# Fitting a minibinder to a DUF4124 domain-containing protein

The surface covered by this binder was largely helical: a stretch of exposed methionine and phenylalanine side chains, bordered by charged residues and by the target's N-terminal loop. The target was a DUF4124 domain-containing protein from unclassified Hydrogenophaga, possibly just one domain of it, and the binder was a 72-residue miniprotein. All structures and binding effects described here were computed, not observed in experiments.

Target sequence: MAGAAFAGVFKCKGPDGTVIFQDSACGPNTQSLQPAKADVGPAVNLSLPLAQRLKNPLDKRRLDAAIKISGMQMGLRKSLEHCQRNAPDQAAALQTLLNNWRSERASAISASERLIEKYLTMSERMDAFTKANEALSSIDLRASSDPAVNANNCKNAVTKIRTLLDTRYADVYAQVESGR

Starting binder: SLEELLAELNPEEQAKALAFRAKFLARMRERRAKKKGKKKSSDDEEEDDIRDAQYMNRVYIRYLLKKRRDAQ

Co-folded model of the target and the binder:
Amino acid sequence: MAGAAFAGVFKCKGPDGTVIFQDSACGPNTQSLQPAKADVGPAVNLSLPLAQRLKNPLDKRRLDAAIKISGMQMGLRKSLEHCQRNAPDQAAALQTLLNNWRSERASAISASERLIEKYLTMSERMDAFTKANEALSSIDLRASSDPAVNANNCKNAVTKIRTLLDTRYADVYAQVESGR
Amino acid sequence: SLEELLAELNPEEQAKALAFRAKFLARMRERRAKKKGKKKSSDDEEEDDIRDAQYMNRVYIRYLLKKRRDAQ
Repeated sequence: MAGAAFAGVFKCKGPDGTVIFQDSACGPNTQSLQPAKADVGPAVNLSLPLAQRLKNPLDKRRLDAAIKISGMQMGLRKSLEHCQRNAPDQAAALQTLLNNWRSERASAISASERLIEKYLTMSERMDAFTKANEALSSIDLRASSDPAVNANNCKNAVTKIRTLLDTRYADVYAQVESGR
Repeated sequence: SLEELLAELNPEEQAKALAFRAKFLARMRERRAKKKGKKKSSDDEEEDDIRDAQYMNRVYIRYLLKKRRDAQ
């Protein structure tokens, strides 16, 4: 939808009423729903320096949190894609984790996408995501030639990511929504 | 797929998307080079960088397509 240009997230309702968030357009037997849209205020002039676009400290704190949330979504996608390639029998738990996270944090995720779109040029988004992704290197999964190692790592990744969300990233959701 | 998304772009947009991908890869390699002095397996790290660049390229292409659609 219009607000999903950066991440491509779709909210889909199946015939049984189940709601799923996914990266591709909703299928033929599903209904596309409007995701929640955060109000982030009026557009800014992207030709101005970033410091001038960020008028007050709350806007800067909100943007910093938005970048962390977007980096986390990228990290979750990377882990899921790794496991789909290298340990497909163990990928379902990561898919469930990503779906649940997107559902639970839909408002904060929407706010993060809107804030990034509001404040950053595409070049600035590149720099921000590189830094955010580097901060998540602790959850990076490495391919092994041993299928059993890949399977075990993907099995353990769910717990590692849940712990990270509950500790290091516990406060970012309130920060993106209010700046506090 | 990335190839399918690229095919939907006109030639000017395709050049922008390829330039964006090249810039992103160069940025990733530069940041990784700042930790030189340790010689680990670079094949896995290079492959990760390529996949990250492909992901960001899909994001950028969707941005270009949305921008074109909004201009109509």

Binder helix 2 initially lay along target M122, M126 and T130, while helix 3 reached target F6, K78 and F129. Each variant was built on the baseline, meaning the best design up to that point, and compared with it. Residues belong to the binder unless marked as the target's.

## Salt bridges and the methionine patch

After R27N/D52K/Y55H, the binder was predicted to bind more loosely. No reliable placement emerged, so only the old contacts could be read. R27 had paired with target D127, D52 had paired with target K78, and Y55 had rested against target M74 and R77. Removing one charge and reversing another plausibly undid both salt bridges.

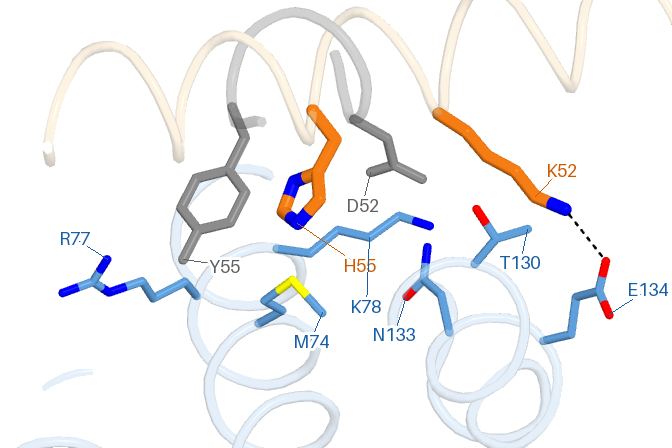
D52K and Y55H near target M74, R77, K78 and N133, with old side chains in gray, new ones in orange and target residues in blue. Dashes in these pictures mark polar contacts in a single prediction; the discussion ignores those that don't recur across predictions.

Next to the baseline, the F20Y/R31A/N57Q variant bound far better in the model. Y20 kept the ring against target M122 and M126 and added a hydrogen bond to the backbone of target M122. A31 gave up a salt bridge to target E134, and position 57 had no lasting contact either way. The new hydroxyl was an attractive explanation, though its effect was not isolated. This variant became the baseline.

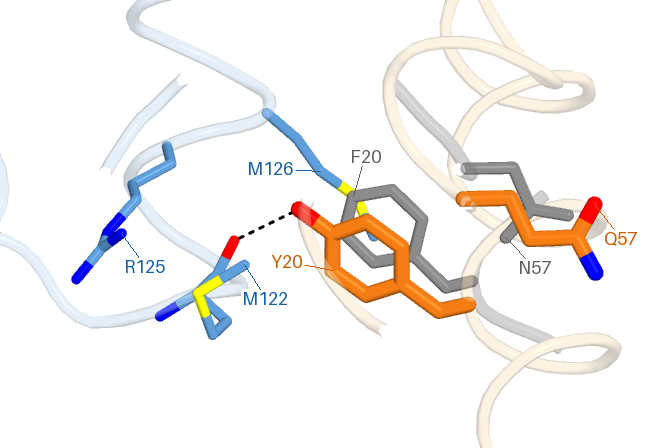
F20Y and N57Q with target M122, R125 and M126.

With M28F/D48E/K66N, binding was expected to be far poorer. F28 settled against target T130, which methionine had only grazed, and E48 retained the salt bridge to target K78. Position 66 stayed marginal. Elsewhere, Y20 lost its hydrogen bond, and D52 and Y55 came away from target F129, suggesting that the replacements disturbed the fit beyond their own sites.

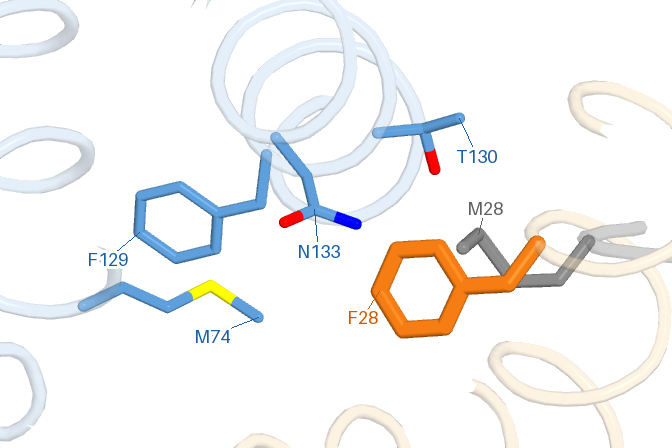
M28F among target M74, F129, T130 and N133.

For Y20F/Y55Q/Y63D, predicted affinity stayed about level, and the baseline was kept. F20 lost the backbone hydrogen bond, and Q55 surrendered the tyrosine's contacts with target F6, A7 and F129. D63 remained against target M122 and gained a salt bridge to target R125, despite lying near target E117. D44 and D48 also paired with target R142, in place of E45. New ion pairs may have offset the losses, so none of these tyrosines appeared indispensable in every setting.

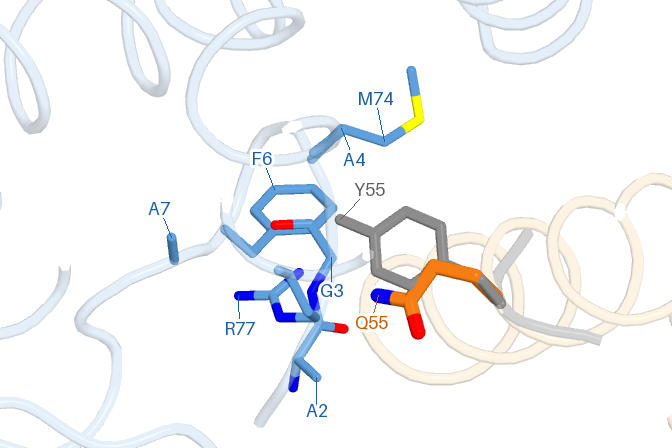
Y55Q beside target F6, A7, M74 and R77.

## Around target M126 and F129

After K23E/R27K/M28L, the binder was predicted to bind tighter, and all three replacements were carried forward. E23 and K27 still leaned on target M126. K27 kept the salt bridge to target D127 but lacked arginine's hydrogen bonds to target S123, while L28 only brushed target F129. The contacts did not explain the gain. E23 and K27, a turn apart, might have steadied the helix through their opposite charges.

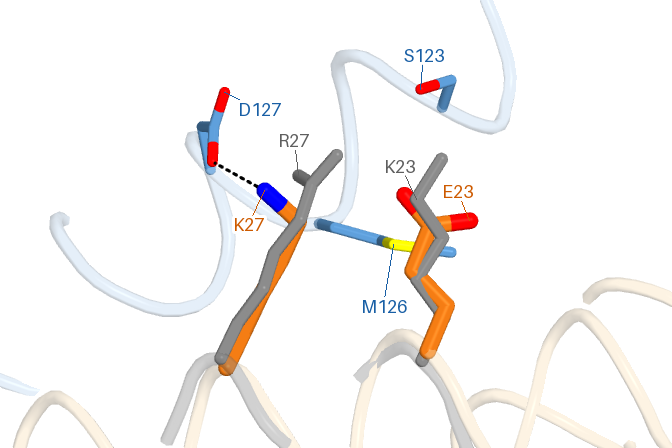
R27K and K23E beside target S123, M126 and D127.

Compared with that baseline, Y20F/F24A bound far worse in the model. F24 had spanned target M126 and F129, whereas alanine reached only the methionine. F20 lost its predecessor's hydrogen bond, the binder shifted, and Y55 let go of the backbone of target F6 and A7. Since Y20F had been tolerated in other company, I suspected the space left at position 24, although either replacement could have contributed.

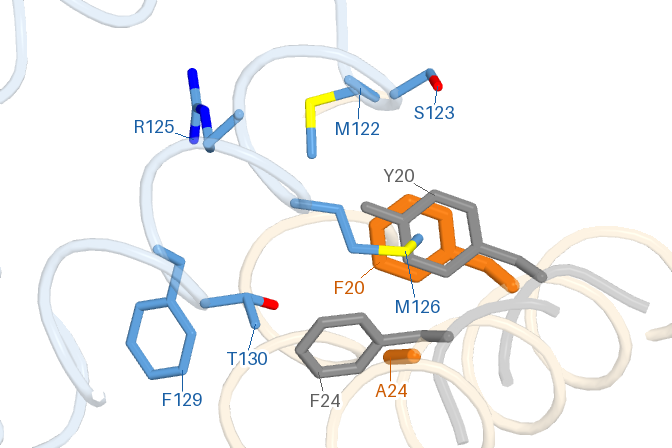
Y20F and F24A with target M122, M126 and F129.

With F24Y/Y55W, predicted binding was much poorer. Y24 touched target M126 but no longer target F129. Y55 had hydrogen-bonded to the backbone of target F6 and A7; the bulkier tryptophan, which has no hydroxyl, lay against target M74 and R77 as the binder moved. Keeping both positions aromatic was apparently not enough.

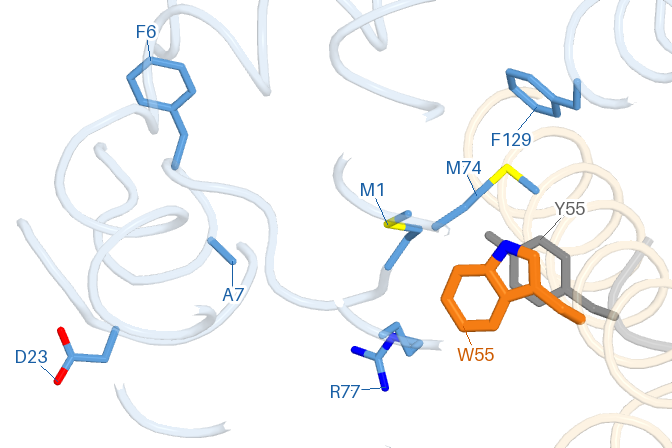
Y55W among target F6, A7, M74, R77 and F129.

For F24Y/M56Y, computed affinity fell sharply. M56 had fitted among target F6, R125 and F129, but Y56 met target M74 instead, and Y24 again missed target F129. The binder changed position, and both Y20 and Y55 lost backbone hydrogen bonding. A flexible methionine may have suited this space better than a rigid ring, but F24Y confounded that reading.

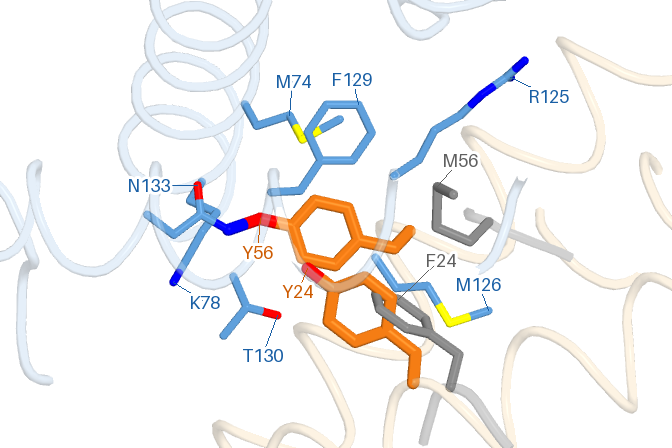
M56Y and F24Y near target M74, R125, M126 and F129.

After F24Y/R29I/S41P, the binder was expected to bind far more loosely. Neither position 29 nor loop position 41 engaged the target consistently, before or after. Once more Y24 lost target F129, the binder slid, and Y55 lost its backbone hydrogen bonds. The recurrence suggested that a hydroxyl was poorly accommodated in this hydrophobic spot, though isoleucine or proline could also have altered the binder's own shape.

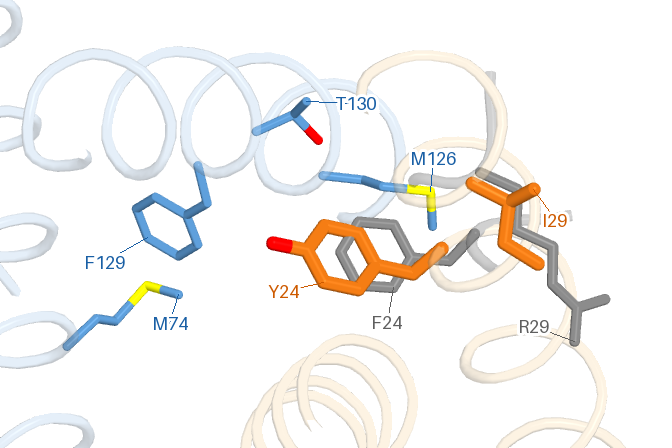
F24Y and R29I with target M74, M126, F129 and T130.

Against the baseline, Y20M/F24L was modelled to bind far worse. M20 still touched target M122 and M126, without the hydrogen bond, and L24 still touched target M126 and F129. Even so, the binder shifted and Y55 lost its hydrogen bonds to the target's N-terminal loop. Side-chain shape probably mattered here as well as hydrophobicity.

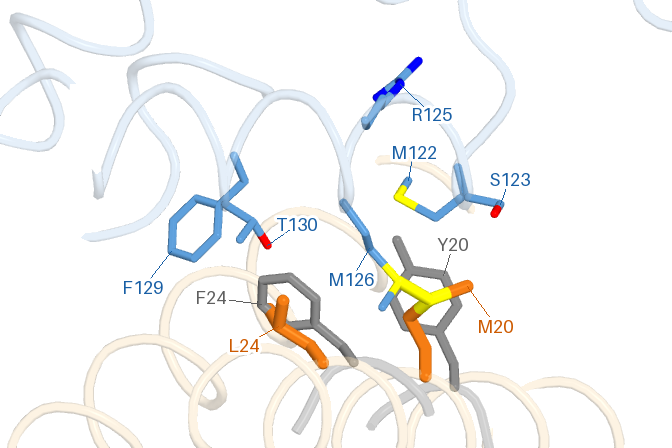
Y20M and F24L beside target M122, M126 and F129.

## The loop at target R142 and the charged rim

With K36Q/D44E, binding was predicted to be better, and the pair joined the baseline. D44 had scarcely reached target A143. Longer by a methylene, E44 lay against target R142 and A143 and hydrogen-bonded to the latter's backbone. Position 36 made no persistent contact in either form, so the added reach was the likelier cause, though it was not tested alone.

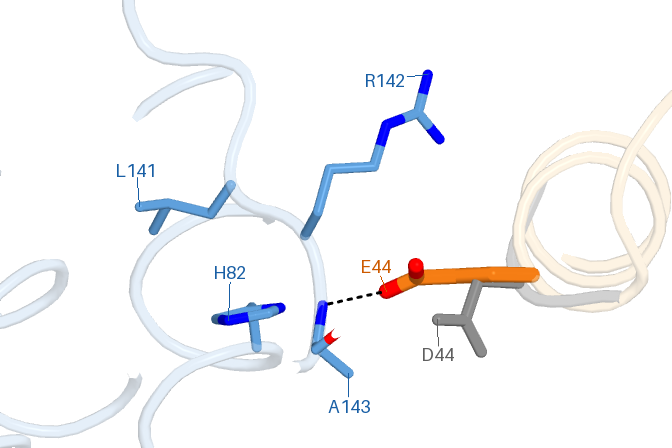
D44E near target H82, L141, R142 and A143.

For K27R/E45K/R51K, predicted affinity fell. R27 kept lysine's contacts with target M126 and D127, and K51 remained a positive charge near target R85. The clearest difference was at position 45, where a salt bridge to target R142 gave way to neighbouring like charges. E44 also lost its packing against target A143, consistent with repulsion loosening this end of the interface.

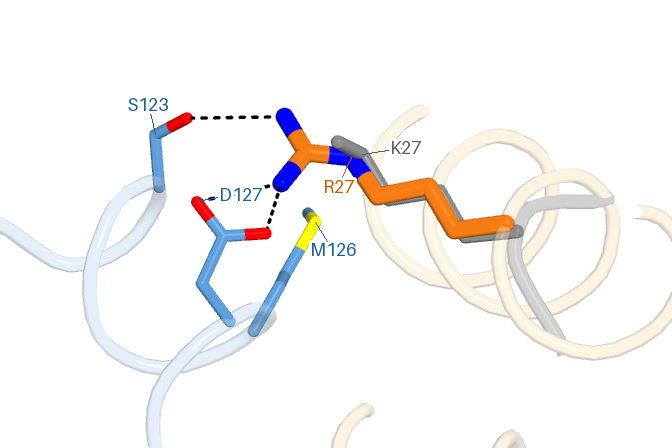
K27R beside target S123, M126 and D127.

## Target M122, M126 and their surroundings

After Y20L/D52Y, the binder was predicted to bind far more loosely. It could not be positioned with confidence. Leucine could not supply Y20's hydrogen bond to target M122, and tyrosine could not replace D52's salt bridge to target K78. Extra bulk beside target F129 might have compounded those losses.

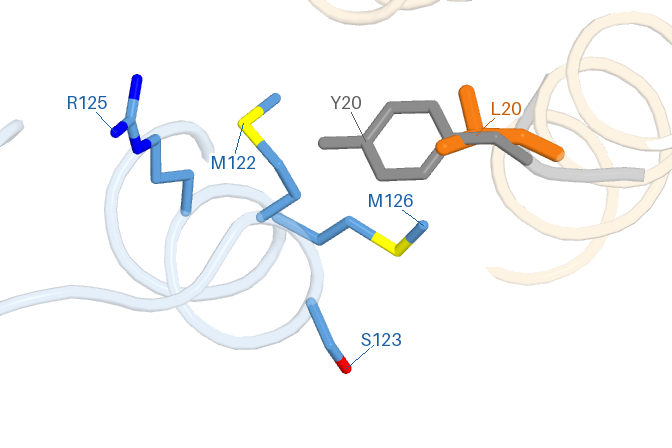
Y20L, laid onto the earlier design's pose, with target M122, S123, R125 and M126.

Relative to the baseline, Y20F/Y63N bound much worse in the model. Both new side chains still touched target M122, but the hydrogen bond from position 20 disappeared, and M56 and V59 lost target F6. In the earlier, level variant containing Y20F, D63 had paired with target R125. Neutral asparagine could offer no such salt bridge, which may partly explain the contrast, although the designs differed elsewhere too.

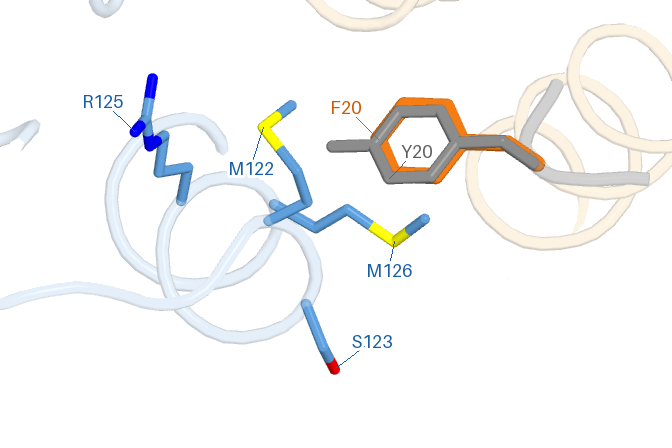
Y20F among target M122, S123, R125 and M126.

With E23F/K27L/D52V, binding was expected to be far poorer. No trustworthy arrangement of the complex was found. E23 and K27 had both rested on target M126, but these hydrophobic replacements removed the charges that paired K27 with target D127 and D52 with target K78. As with D52K and D52Y, losing the aspartate coincided with losing a defined pose, always alongside other changes.

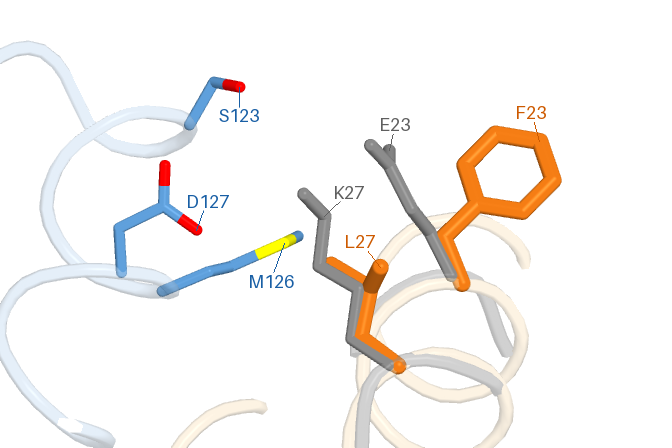
K27L and E23F, laid onto the earlier design's pose, beside target S123, M126 and D127.

## Along binder helix 3

For E23L/E44V, computed affinity dropped steeply. L23 preserved the contact with target M126, whereas V44 only skimmed target R142 and A143 and lost the backbone hydrogen bond. Valine is short, nonpolar and a poor helix former, any of which could have hurt. Removing the charge at position 23 may also have mattered within the binder.

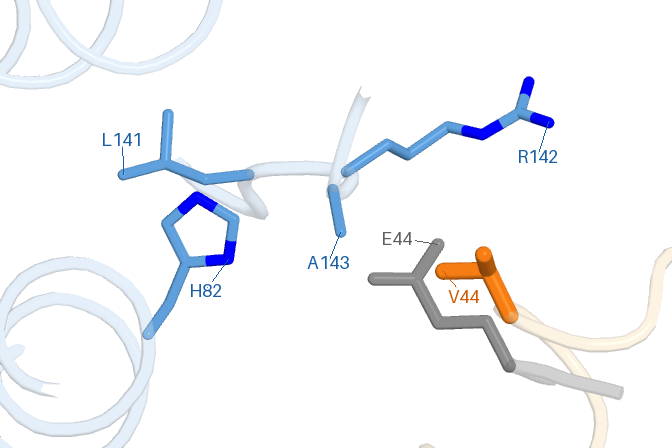
E44V near target H82, L141, R142 and A143.

After F24Y/Y55A, the binder was predicted to bind much more loosely. Y55 had nestled among target A2, G3, F6 and F129 while hydrogen-bonding to the loop backbone, and alanine maintained none of this. Y24 again lost target F129. As the binder moved, E44 lost its hydrogen bond to target A143, so the disturbance seemed to spread along the helix.

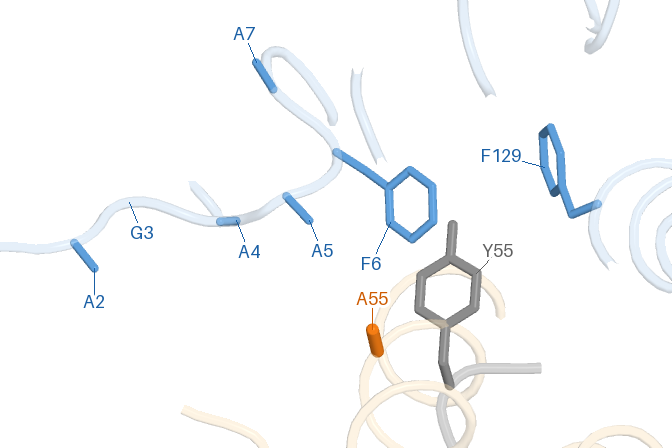
Y55A beside target A2, G3, F6, A7 and F129.

Next to the baseline, Y63I/K66H was modelled to bind far worse. I63 kept target M122 and added target A5, while H66 lost lysine's glancing contact with target E117. These small local changes hardly explained the result. The binder did shift, however, separating Y55 from target F6 and M56 from target R125.

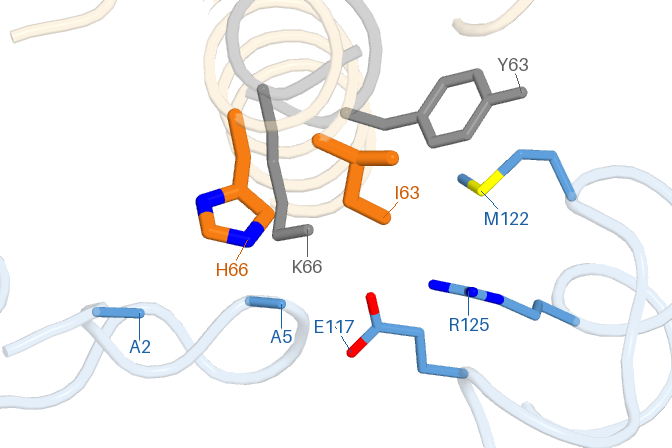
Y63I and K66H with target A2, A5, E117, M122 and R125.

## The whole interface

The best design overall was the K36Q/D44E variant, which also carried F20Y/R31A/N57Q and K23E/R27K/M28L. It was predicted to bind far better than the starting design, and its interface was modelled with confidence.

Final binder: SLEELLAELNPEEQAKALAYRAEFLAKLREARAKKQGKKKSSDEEEEDDIRDAQYMQRVYIRYLLKKRRDAQ

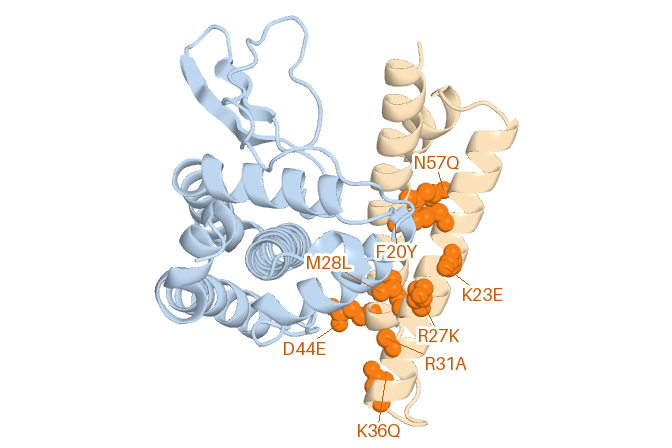
The final complex, with the target in pale blue, the binder in pale orange and side chains that differ from the start as orange spheres.

Because replacements always came in groups, the preferences at single positions remained inferences. On helix 2, the predictions favored tyrosine at 20, covering target M122 and M126 while bonding to the backbone, and phenylalanine at 24, spanning target M126 and F129. E23 and K27 lay against the same patch, with the lysine pairing with target D127. On helix 3, they favored tyrosine at 55 against the target's N-terminal loop and flexible methionine at 56 between target F6 and F129. V59 covered target F6, and Y60 and Y63 covered target M122.

Around that hydrophobic centre, the predictions favored acidic side chains: glutamate at 44 to reach the backbone of target A143, glutamate at 45 for target R142, and aspartate at 52 for target K78. They disfavored variants that removed or reversed those charges, and every variant that replaced F24, even with tyrosine. Replacing Y20, Y55 or Y63 was tolerated only in a variant that also gained salt bridges to target R125 and R142.